An aspartate stands out on the helical face of this anti-sigma factor antagonist from Pseudonocardia, a negative charge amid glycines, alanines and larger hydrophobic side chains. The binder modelled against that face is a nanobody (VHH) of 124 residues.

Target sequence: MSDGDHPTMSVAVRQENETTTVVTVQGEVDLLTARQLMDALEQVWLERPQVTCVVIDLSGVTFLGSSGLGVLADLAGRTTSHTPGGIGPAVRLVAPKDNDAVIRPWTTMNLQQILPLHEDVESALAAS

Starting nanobody: QVQLVESGGGLVQAGGSLRLSCAASGRTSGLRAMGWFRRAPGKEREFVATILLSVDFAFYTDSVKGRFTISRDHAKNTVSLQMNSLRPEDTAVYYCAASKVGYGFDHEEAYDYWGQGTRVTVSA

Computed backbone of the complex, before any changes:
């Protein structure tokens, strides 16, 4: 196994309180890991139906490819329109302004107009 | 099952414009994305543009940004690709594709349904 030649993504889930979950993402979000991210988020919905807000903290993301952008854009669309046939939790995104791996593609694709980013988790939580 | 039917292909001079259309029918309520791929002669099929149906947000491959615009008819599951400032390298068979997932939109493996393709030829 080659040392460090295959960076991966990790996802950590914590309960901020009874109704809010924080999902922290680290590493590279490409086609394979974007699927893993979506699966992890859907598992949060299944395991804790009382959650009304999910904060996705992207501060540790080192690469955000088109597949990762697609996951995040689709998730944001689901929360503004609610899950078909039901109500899903609010999804809020965190990326500090100095994280070029997220901010650069976000700005290039003009996503800030429909998918706002919060500077930190505290700011994302205060928006509720 | 979803069926996709493309239209609008043809022959055009470089610098010209074409508008492709793709109509989706069948069980369309589960679709999350619709988009366009193309296959130039002797090349593998490549991503062109996709629109995420939940947010009406579009993604483009770099070579077509500013020249191509994908849009959808809000009353129907129909997408269009407006192709302006066409170049000979845009010559290809263009395929409409639809996906039940919102991720991997620039990878053909993420698409579940495909049209038969419509030919676009751009002459010098």
């Amino acid at each position: 196994m080659s040392d460090g030649d295959h960076p991966t993504m990790s996802v950590a889930v914590r309960q901020e309180n009874e109704t809010t979950t924080v999902v922290t993402v680290q590493g590279e979000v490409d086609l394979l890991t974007a699927r893993q991210l979506m699966d992890a988020l859907e598992q949060v919905w299944l395991e804790r139906p009382q959650v009304t807000c999910v904060v996705i903290d992207l501060s540790g993301v080192t690469f955000l490819g088109s597949s990762g952008l697609g996951v995040l854009a689709d998730l944001a669309g689901r929360t503004t329109s609610h899950t078909p046939g039901g109500i899903g939790p609010a999804v809020r995104l965190v990326a500090p302004k100095d994280n070029d791996a997220v901010i650069r593609p976000w700005t290039t694709m003009n996503l800030q107009q429909i998918l706002p980013l919060h500077e930190d988790v505290e700011s994302a939580l205060a928006a509720s | 099952q979803v069926q996709l039917v493309e239209s609008g292909g043809g022959l055009v001079q470089a610098g010209g414009s074409l508008r492709l259309s793709c109509a989706a029918s069948g069980r369309t309520s589960g679709l999350r994305a619709m988009g366009w791929f193309r296959r130039a002669p002797g090349k593998e099929r490549e991503f062109v543009a996709t629109i995420l149906l939940s947010v009406d947000f579009a993604f483009y491959t770099d070579s077509v940004k500013g020249r191509f615009t994908i849009s959808r008819d809000h009353a129907k599951n129909t997408v269009s690709l407006q192709m302006n400032s066409l170049r000979p390298e845009d010559t290809a068979v263009y395929y409409c594709a639809a996906s039940k997932v919102g991720y991997g939109f620039d990878h053909e493996e993420a698409y579940d349904y495909w049209g038969q393709g419509t030919r676009v030829t751009v002459s010098a």

All structures and binding effects here are model predictions, not experimental findings. Residues are numbered sequentially along each chain, not by an antibody scheme.

At the start, that aspartate, Asp74, forms a salt bridge with the binder's Arg32 in CDR1 and a hydrogen bond with Ser54 in CDR2. Other CDR2 residues cover target Ala73, Ala76, Gly77, Met109, Leu111 and Ile114. In CDR3, Tyr103 lies against target Ala34, Arg35, Met38 and Val71, while residues just after it reach Ser66, Gly70 and Leu31.

## Round 1: positions 52 and 105

When introduced into this binder, tyrosine in place of Leu52 and valine in place of Phe105 are predicted to impair binding. Leu52 originally rests on target Ala73, and Phe105 on target Ser66 and Gly70. The variant cannot be placed reliably, so its contacts are unknown. Tyrosine may crowd the helix or valine may fall short of it, and the starting design stays.

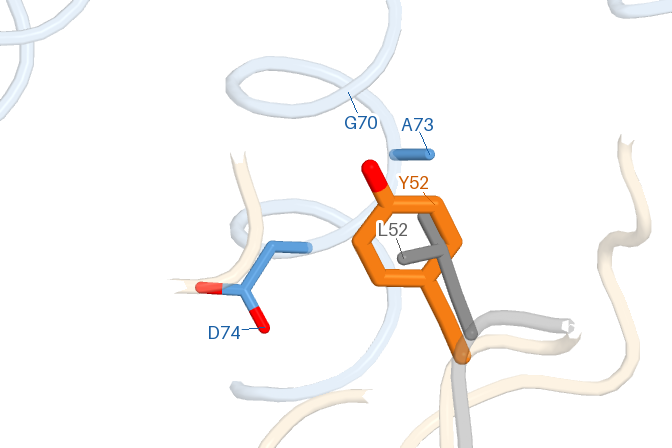
Tyrosine in place of Leu52 near target Gly70, Ala73 and Asp74, with the old side chain gray, the new one orange and target residues blue. Each close-up shows one of several predicted models, with close polar atoms joined by dashes; the text counts only contacts that most of the models share.

## Round 2: positions 52 and 59

Given glycine in place of Leu52 and tyrosine in place of Phe59, the model expects diminished binding. It offers no dependable structure to show why. Glycine removes the side chain that covers target Ala73, and tyrosine adds a polar hydroxyl to the ring that meets target Met109. Either could cost hydrophobic contact, and neither is kept.

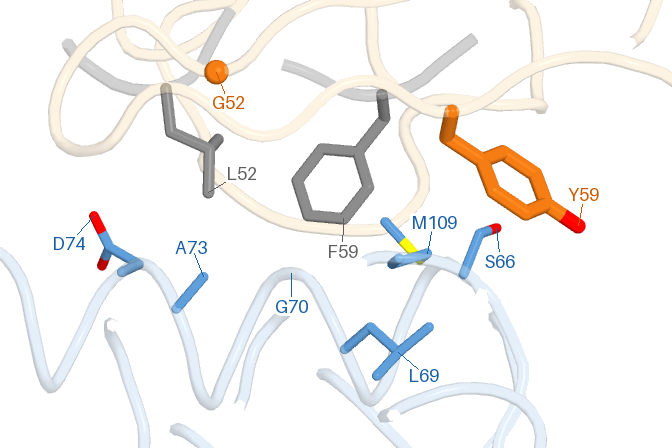
Glycine in place of Leu52 and tyrosine in place of Phe59, near target Leu69, Ala73 and Met109.

## Round 3: positions 54 and 57

Introducing valine in place of Ser54 and leucine in place of Phe57 lowers the predicted affinity. The bound arrangement is uncertain, but valine has no hydroxyl to maintain serine's hydrogen bond to target Asp74. Leucine may also cover target Leu111 and Ile114 less fully than the ring does. The starting design remains the best so far.

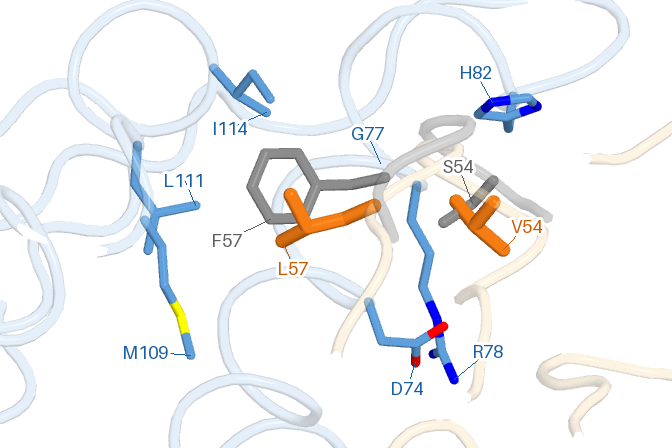
Valine in place of Ser54 and leucine in place of Phe57, near target Asp74, Gly77, Leu111 and Ile114.

## Round 4: positions 102 and 107

Relative to the best design so far, proline in place of Gly102 and valine in place of His107 greatly strengthen the modelled association. Gly102 only grazes target Gly70, Val71 and Asp74, whereas proline sits against Met38 and Asp74. Valine keeps histidine's contact with target Leu31. New hydrogen bonds also run from the binder's Tyr103 to target Arg35, and from its Gly104 backbone to target Ser67.

Proline plausibly fills a gap and stiffens CDR3 in a useful shape, though its contribution cannot be separated from valine's. Both changes are carried forward.

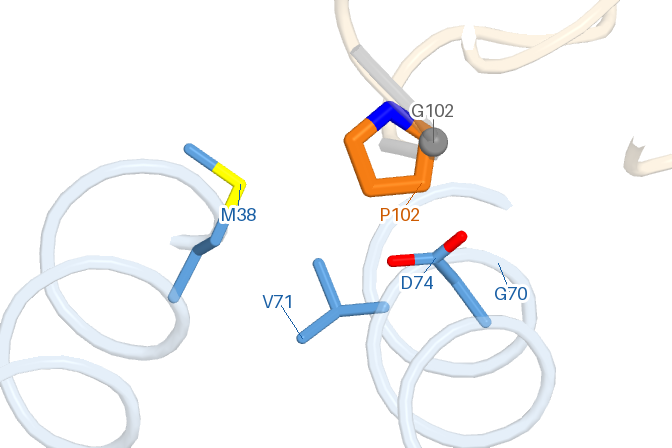
Proline in place of Gly102, near target Met38, Gly70, Val71 and Asp74.

## Round 5: positions 103 and 104

With asparagine in place of Tyr103 and tyrosine in place of Gly104, the nanobody is expected to bind far less strongly. Tyr103 spans target Ala34, Arg35, Met38, Ser67 and Val71, and the Gly104 backbone bonds to Ser67. No trustworthy complex emerges for the variant. Asparagine is probably too small and polar to replace the ring, and bulk at 104 may push the backbone away. The round 4 design stays.

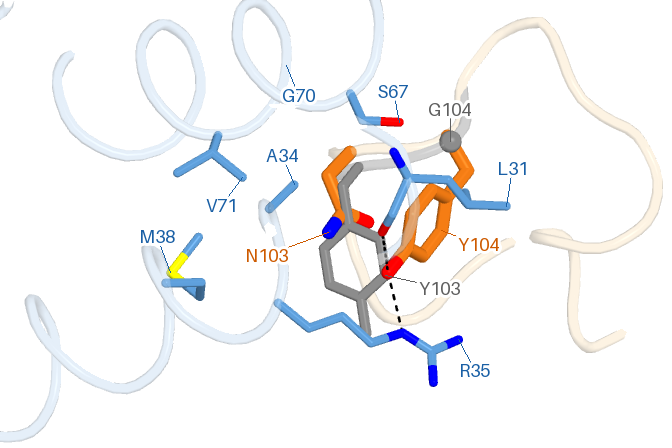
Asparagine in place of Tyr103 and tyrosine in place of Gly104, near target Arg35, Met38, Ser67 and Val71.

## Round 6: positions 102 and 105

The model's read on histidine in place of Pro102 and asparagine in place of Phe105 is a probable large loss in affinity. Proline lies on target Met38 and Asp74, and phenylalanine on Ser66 and Gly70. Where the replacements sit is unresolved, but both are more polar and may suit these close contacts poorly. Both are dropped.

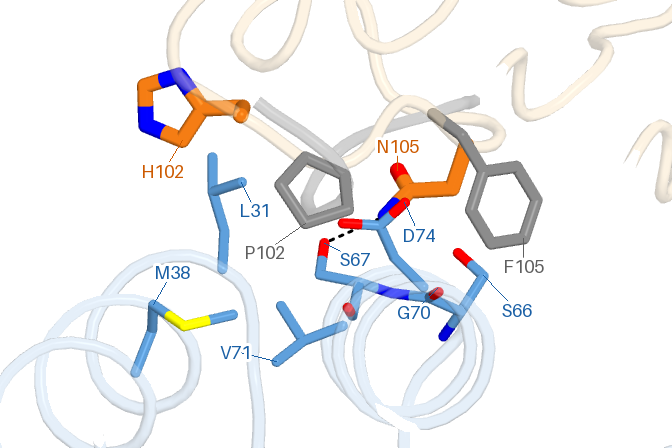
Histidine in place of Pro102 and asparagine in place of Phe105, near target Met38, Ser66, Gly70 and Asp74.

## Round 7: positions 102 and 105 again

When introduced together, alanine in place of Pro102 and tryptophan in place of Phe105 have little predicted effect on binding. Alanine still touches target Asp74 but no longer reaches Met38. Tryptophan gives up target Gly70, stays on Ser66 and adds a hydrogen bond to that residue's backbone.

Elsewhere, the binder's Arg32 loses its salt bridge, the backbone bond to target Ser67 passes from Gly104 to Tyr103, and Tyr103 picks up target Leu31. Gains and losses may cancel. The round 4 design stays.

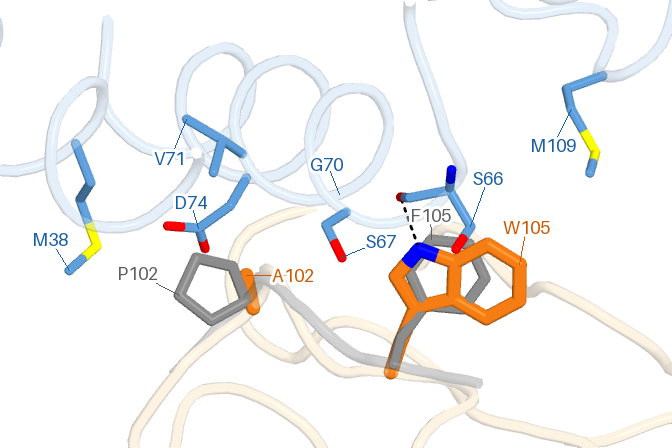
Alanine in place of Pro102 and tryptophan in place of Phe105, near target Met38, Ser66, Gly70 and Asp74.

## Round 8: positions 103 and 106

Given histidine in place of Tyr103 and threonine in place of Asp106, the model expects sharply diminished binding. It cannot settle on a bound structure. Histidine offers a smaller, more polar ring to the target patch around Met38 and Val71, and threonine may not reproduce aspartate's hydrogen bond to target Ser66. Neither change is kept.

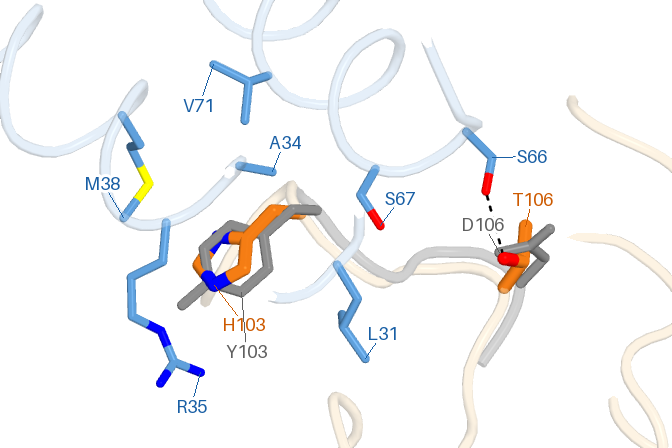
Histidine in place of Tyr103 and threonine in place of Asp106, near target Arg35, Met38, Ser66 and Val71.

## Round 9: positions 105 and 110

Introducing tryptophan in place of Phe105 and glutamate in place of Ala110 raises the computed affinity. Tryptophan again trades contact with target Gly70 for a hydrogen bond to the Ser66 backbone, which its ring NH can donate and phenylalanine cannot. Ala110 has no consistent partner, while the longer glutamate reaches target Leu31, presumably through its carbon stem.

Unlike in round 7, tryptophan here keeps Pro102 alongside it, but the gain could equally come from glutamate. Both changes join the best design so far.

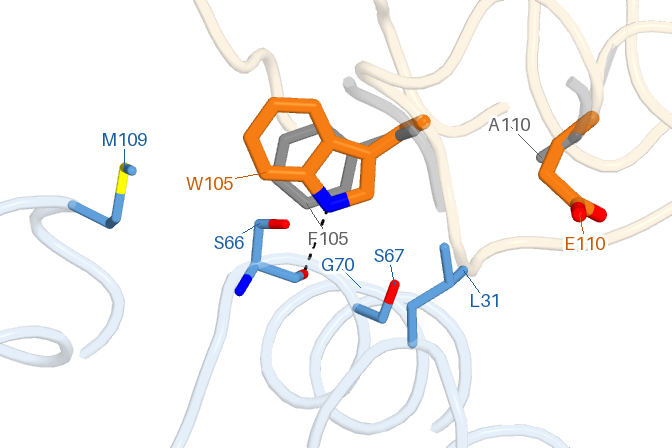
Tryptophan in place of Phe105 and glutamate in place of Ala110, near target Leu31, Ser66 and Gly70.

## Round 10: positions 52 and 99

Relative to the round 9 design, isoleucine in place of Leu52 and leucine in place of Ser99 strengthen the predicted association. Leu52 by now touches target Gly70, Ala73 and Asp74, and isoleucine retains the latter two. The binder's Val55 gains contact with target Ala76, and its Phe59 with Ala73, suggesting that CDR2 settles more snugly.

Neither residue at 99 makes lasting contact with the target, so the contacts do not explain any part it plays. Both changes are carried forward.

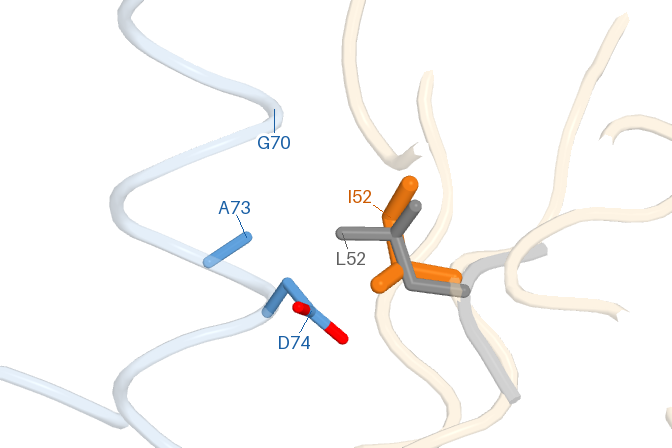
Isoleucine in place of Leu52, near target Gly70, Ala73 and Asp74.

## Round 11: positions 57 and 103

With glutamate in place of Phe57 and phenylalanine in place of Tyr103, the nanobody is predicted to bind far less strongly. Phenylalanine at 103 meets the same target residues as tyrosine. Glutamate loses target Asn110 and sets a charge against the hydrophobic Leu111 and Ile114. The binder's Ile52 and Phe59 both leave target Ala73, which Val55 picks up, and Phe59 also leaves Gly70.

The charge is the likelier cause, although the missing tyrosine hydroxyl may matter too. The round 10 design stays.

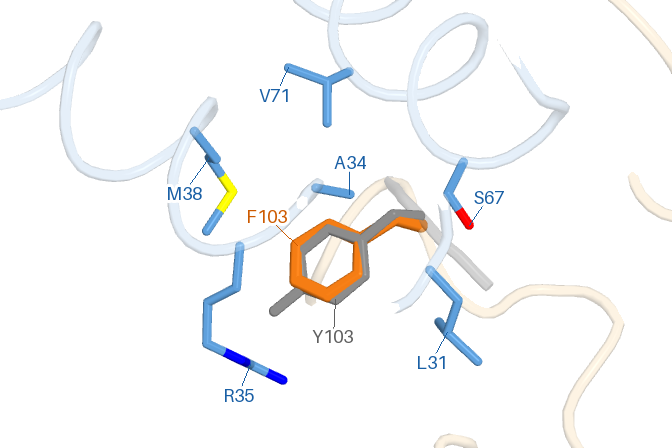
Phenylalanine in place of Tyr103, near target Ala34, Arg35, Met38, Ser67 and Val71.

## Round 12: positions 54 and 55

For asparagine in place of Ser54 and tyrosine in place of Val55, the prediction is a large loss in affinity. Serine bonds to both the side chain and the backbone of target Asp74, and asparagine loses the backbone bond. Tyrosine touches target Ala76, Gly77 and Ile114, as valine does.

Although the binder's Pro102 gains target Gly70, its Phe57 loses Asn110 and its Phe59 loses Ala73. The larger side chains may prop CDR2 away from the helix. Neither is kept.

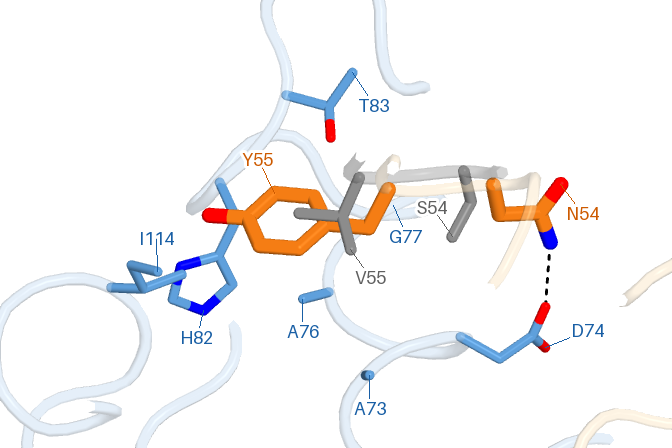
Asparagine in place of Ser54 and tyrosine in place of Val55, near target Asp74, Ala76, Gly77 and Ile114.

## Round 13: positions 32 and 106

When introduced into this binder, aspartate in place of Arg32 and tyrosine in place of Asp106 severely impair modelled binding. The new contacts are too uncertain to describe. Arg32 pairs with target Asp74 despite lying near the positive Arg78, so reversing its charge probably turns a salt bridge into repulsion. Tyrosine may also forfeit the hydrogen bond from Asp106 to target Ser66. Both changes are dropped.

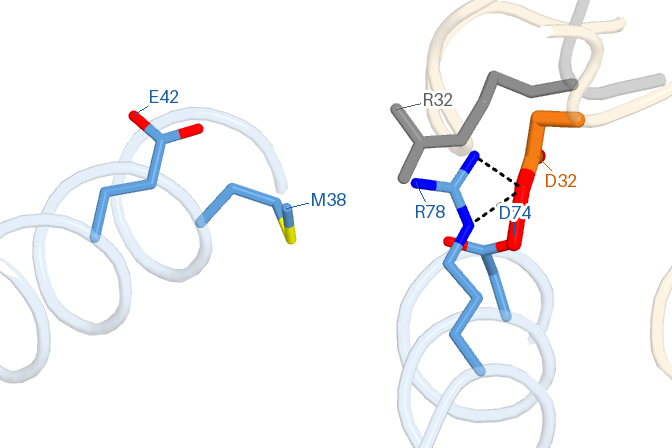
Aspartate in place of Arg32, near target Met38, Glu42, Asp74 and Arg78.

## Round 14: positions 102 and 104

Given methionine in place of Pro102 and phenylalanine in place of Gly104, the model expects greatly diminished binding. It finds no convincing placement. Methionine lacks the rigid ring that rests on target Met38, Val71 and Asp74. As in round 5, an aromatic side chain at 104 may not fit where the backbone approaches target Ser67. The round 10 design stays.

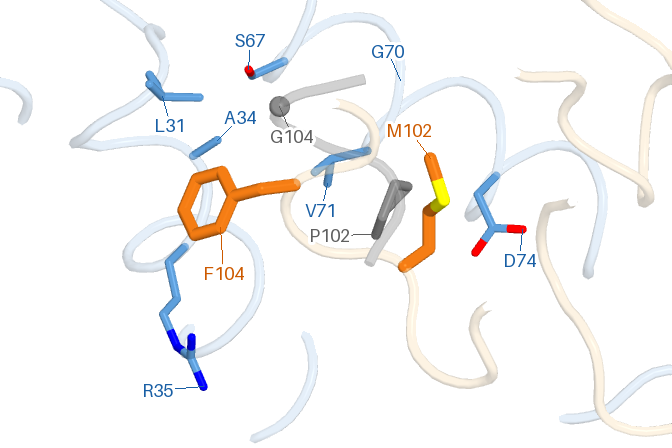
Methionine in place of Pro102 and phenylalanine in place of Gly104, near target Ser67, Val71 and Asp74.

## Round 15: positions 103 and 105

Introducing valine in place of Tyr103 and lysine in place of Trp105 steeply lowers the predicted affinity. This removes both the ring spanning target Met38 and Val71 and the ring bonded to the Ser66 backbone. Without a reliable structure, one can only infer that a short branch and a flexible, charged chain replace those flat surfaces poorly. Neither is kept.

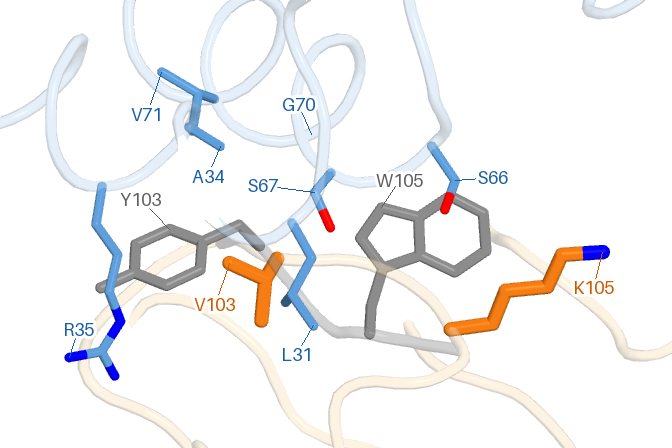
Valine in place of Tyr103 and lysine in place of Trp105, near target Ala34, Arg35, Ser66 and Val71.

## Round 16: positions 57 and 103 again

Relative to the best design so far, methionine in place of Phe57 and leucine in place of Tyr103 greatly weaken the computed association. Methionine keeps target Leu111 and gains Ala73, but loses Asn110 and Ile114. Leucine retains tyrosine's partners except target Ser67.

The binder's Ile52 leaves target Ala73, Val55 shifts from Ala76 to Ala73, Phe59 leaves Gly70, and Arg32 comes against the target's like-charged Arg78. Hydrophobicity alone seems insufficient at one or both changed positions, and the pair is dropped.

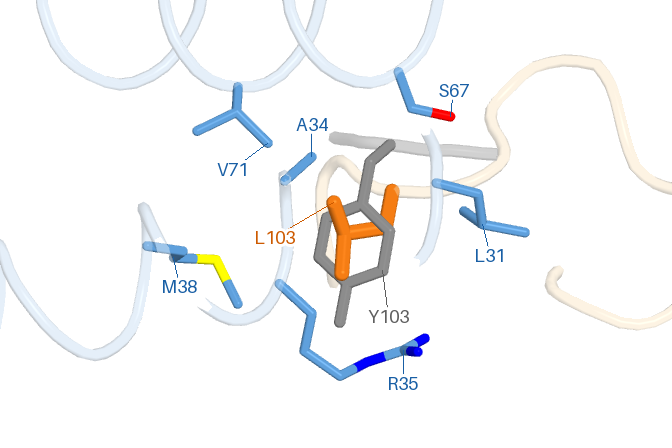
Leucine in place of Tyr103, near target Ala34, Arg35, Met38, Ser67 and Val71.

## The resulting design and the target's preferences

The best design overall is that of round 10, predicted to bind far better than the start. It carries Ile52, Leu99, Pro102, Trp105, Val107 and Glu110, and its interface is modelled with confidence.

Final nanobody: QVQLVESGGGLVQAGGSLRLSCAASGRTSGLRAMGWFRRAPGKEREFVATIILSVDFAFYTDSVKGRFTISRDHAKNTVSLQMNSLRPEDTAVYYCAALKVPYGWDVEEEYDYWGQGTRVTVSA

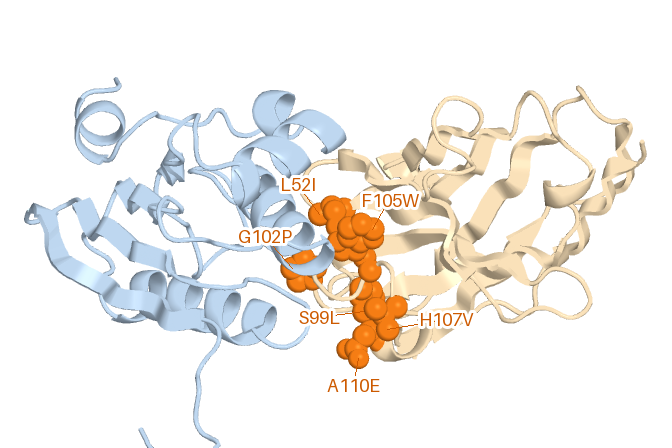
The whole final complex, with the target pale blue, the binder pale orange and side chains that differ from the start as orange spheres.

Because the changes come in pairs, preferences at single positions are inferences. Around target Asp74, the predictions favor a positive partner at binder position 32 and a small hydrogen bond donor at 54. They favor compact, branched hydrophobic residues at 52 and 55, over target Ala73, Ala76 and Gly77. Phenylalanines suit 57, against target Leu111 and Ile114, and 59, against Leu69 and Met109.

In CDR3, the predictions favor proline at 102, tyrosine at 103 between target Met38 and Val71, and glycine at 104 for the close approach to Ser67. Tryptophan at 105 and aspartate at 106 supply hydrogen bonds to target Ser66, and glutamate at 110 reaches Leu31.

The predictions argue against negative charge at binder positions 32 or 57, extra bulk at 54, 55 or 104, and giving up the aromatic rings at 57, 103 or 105.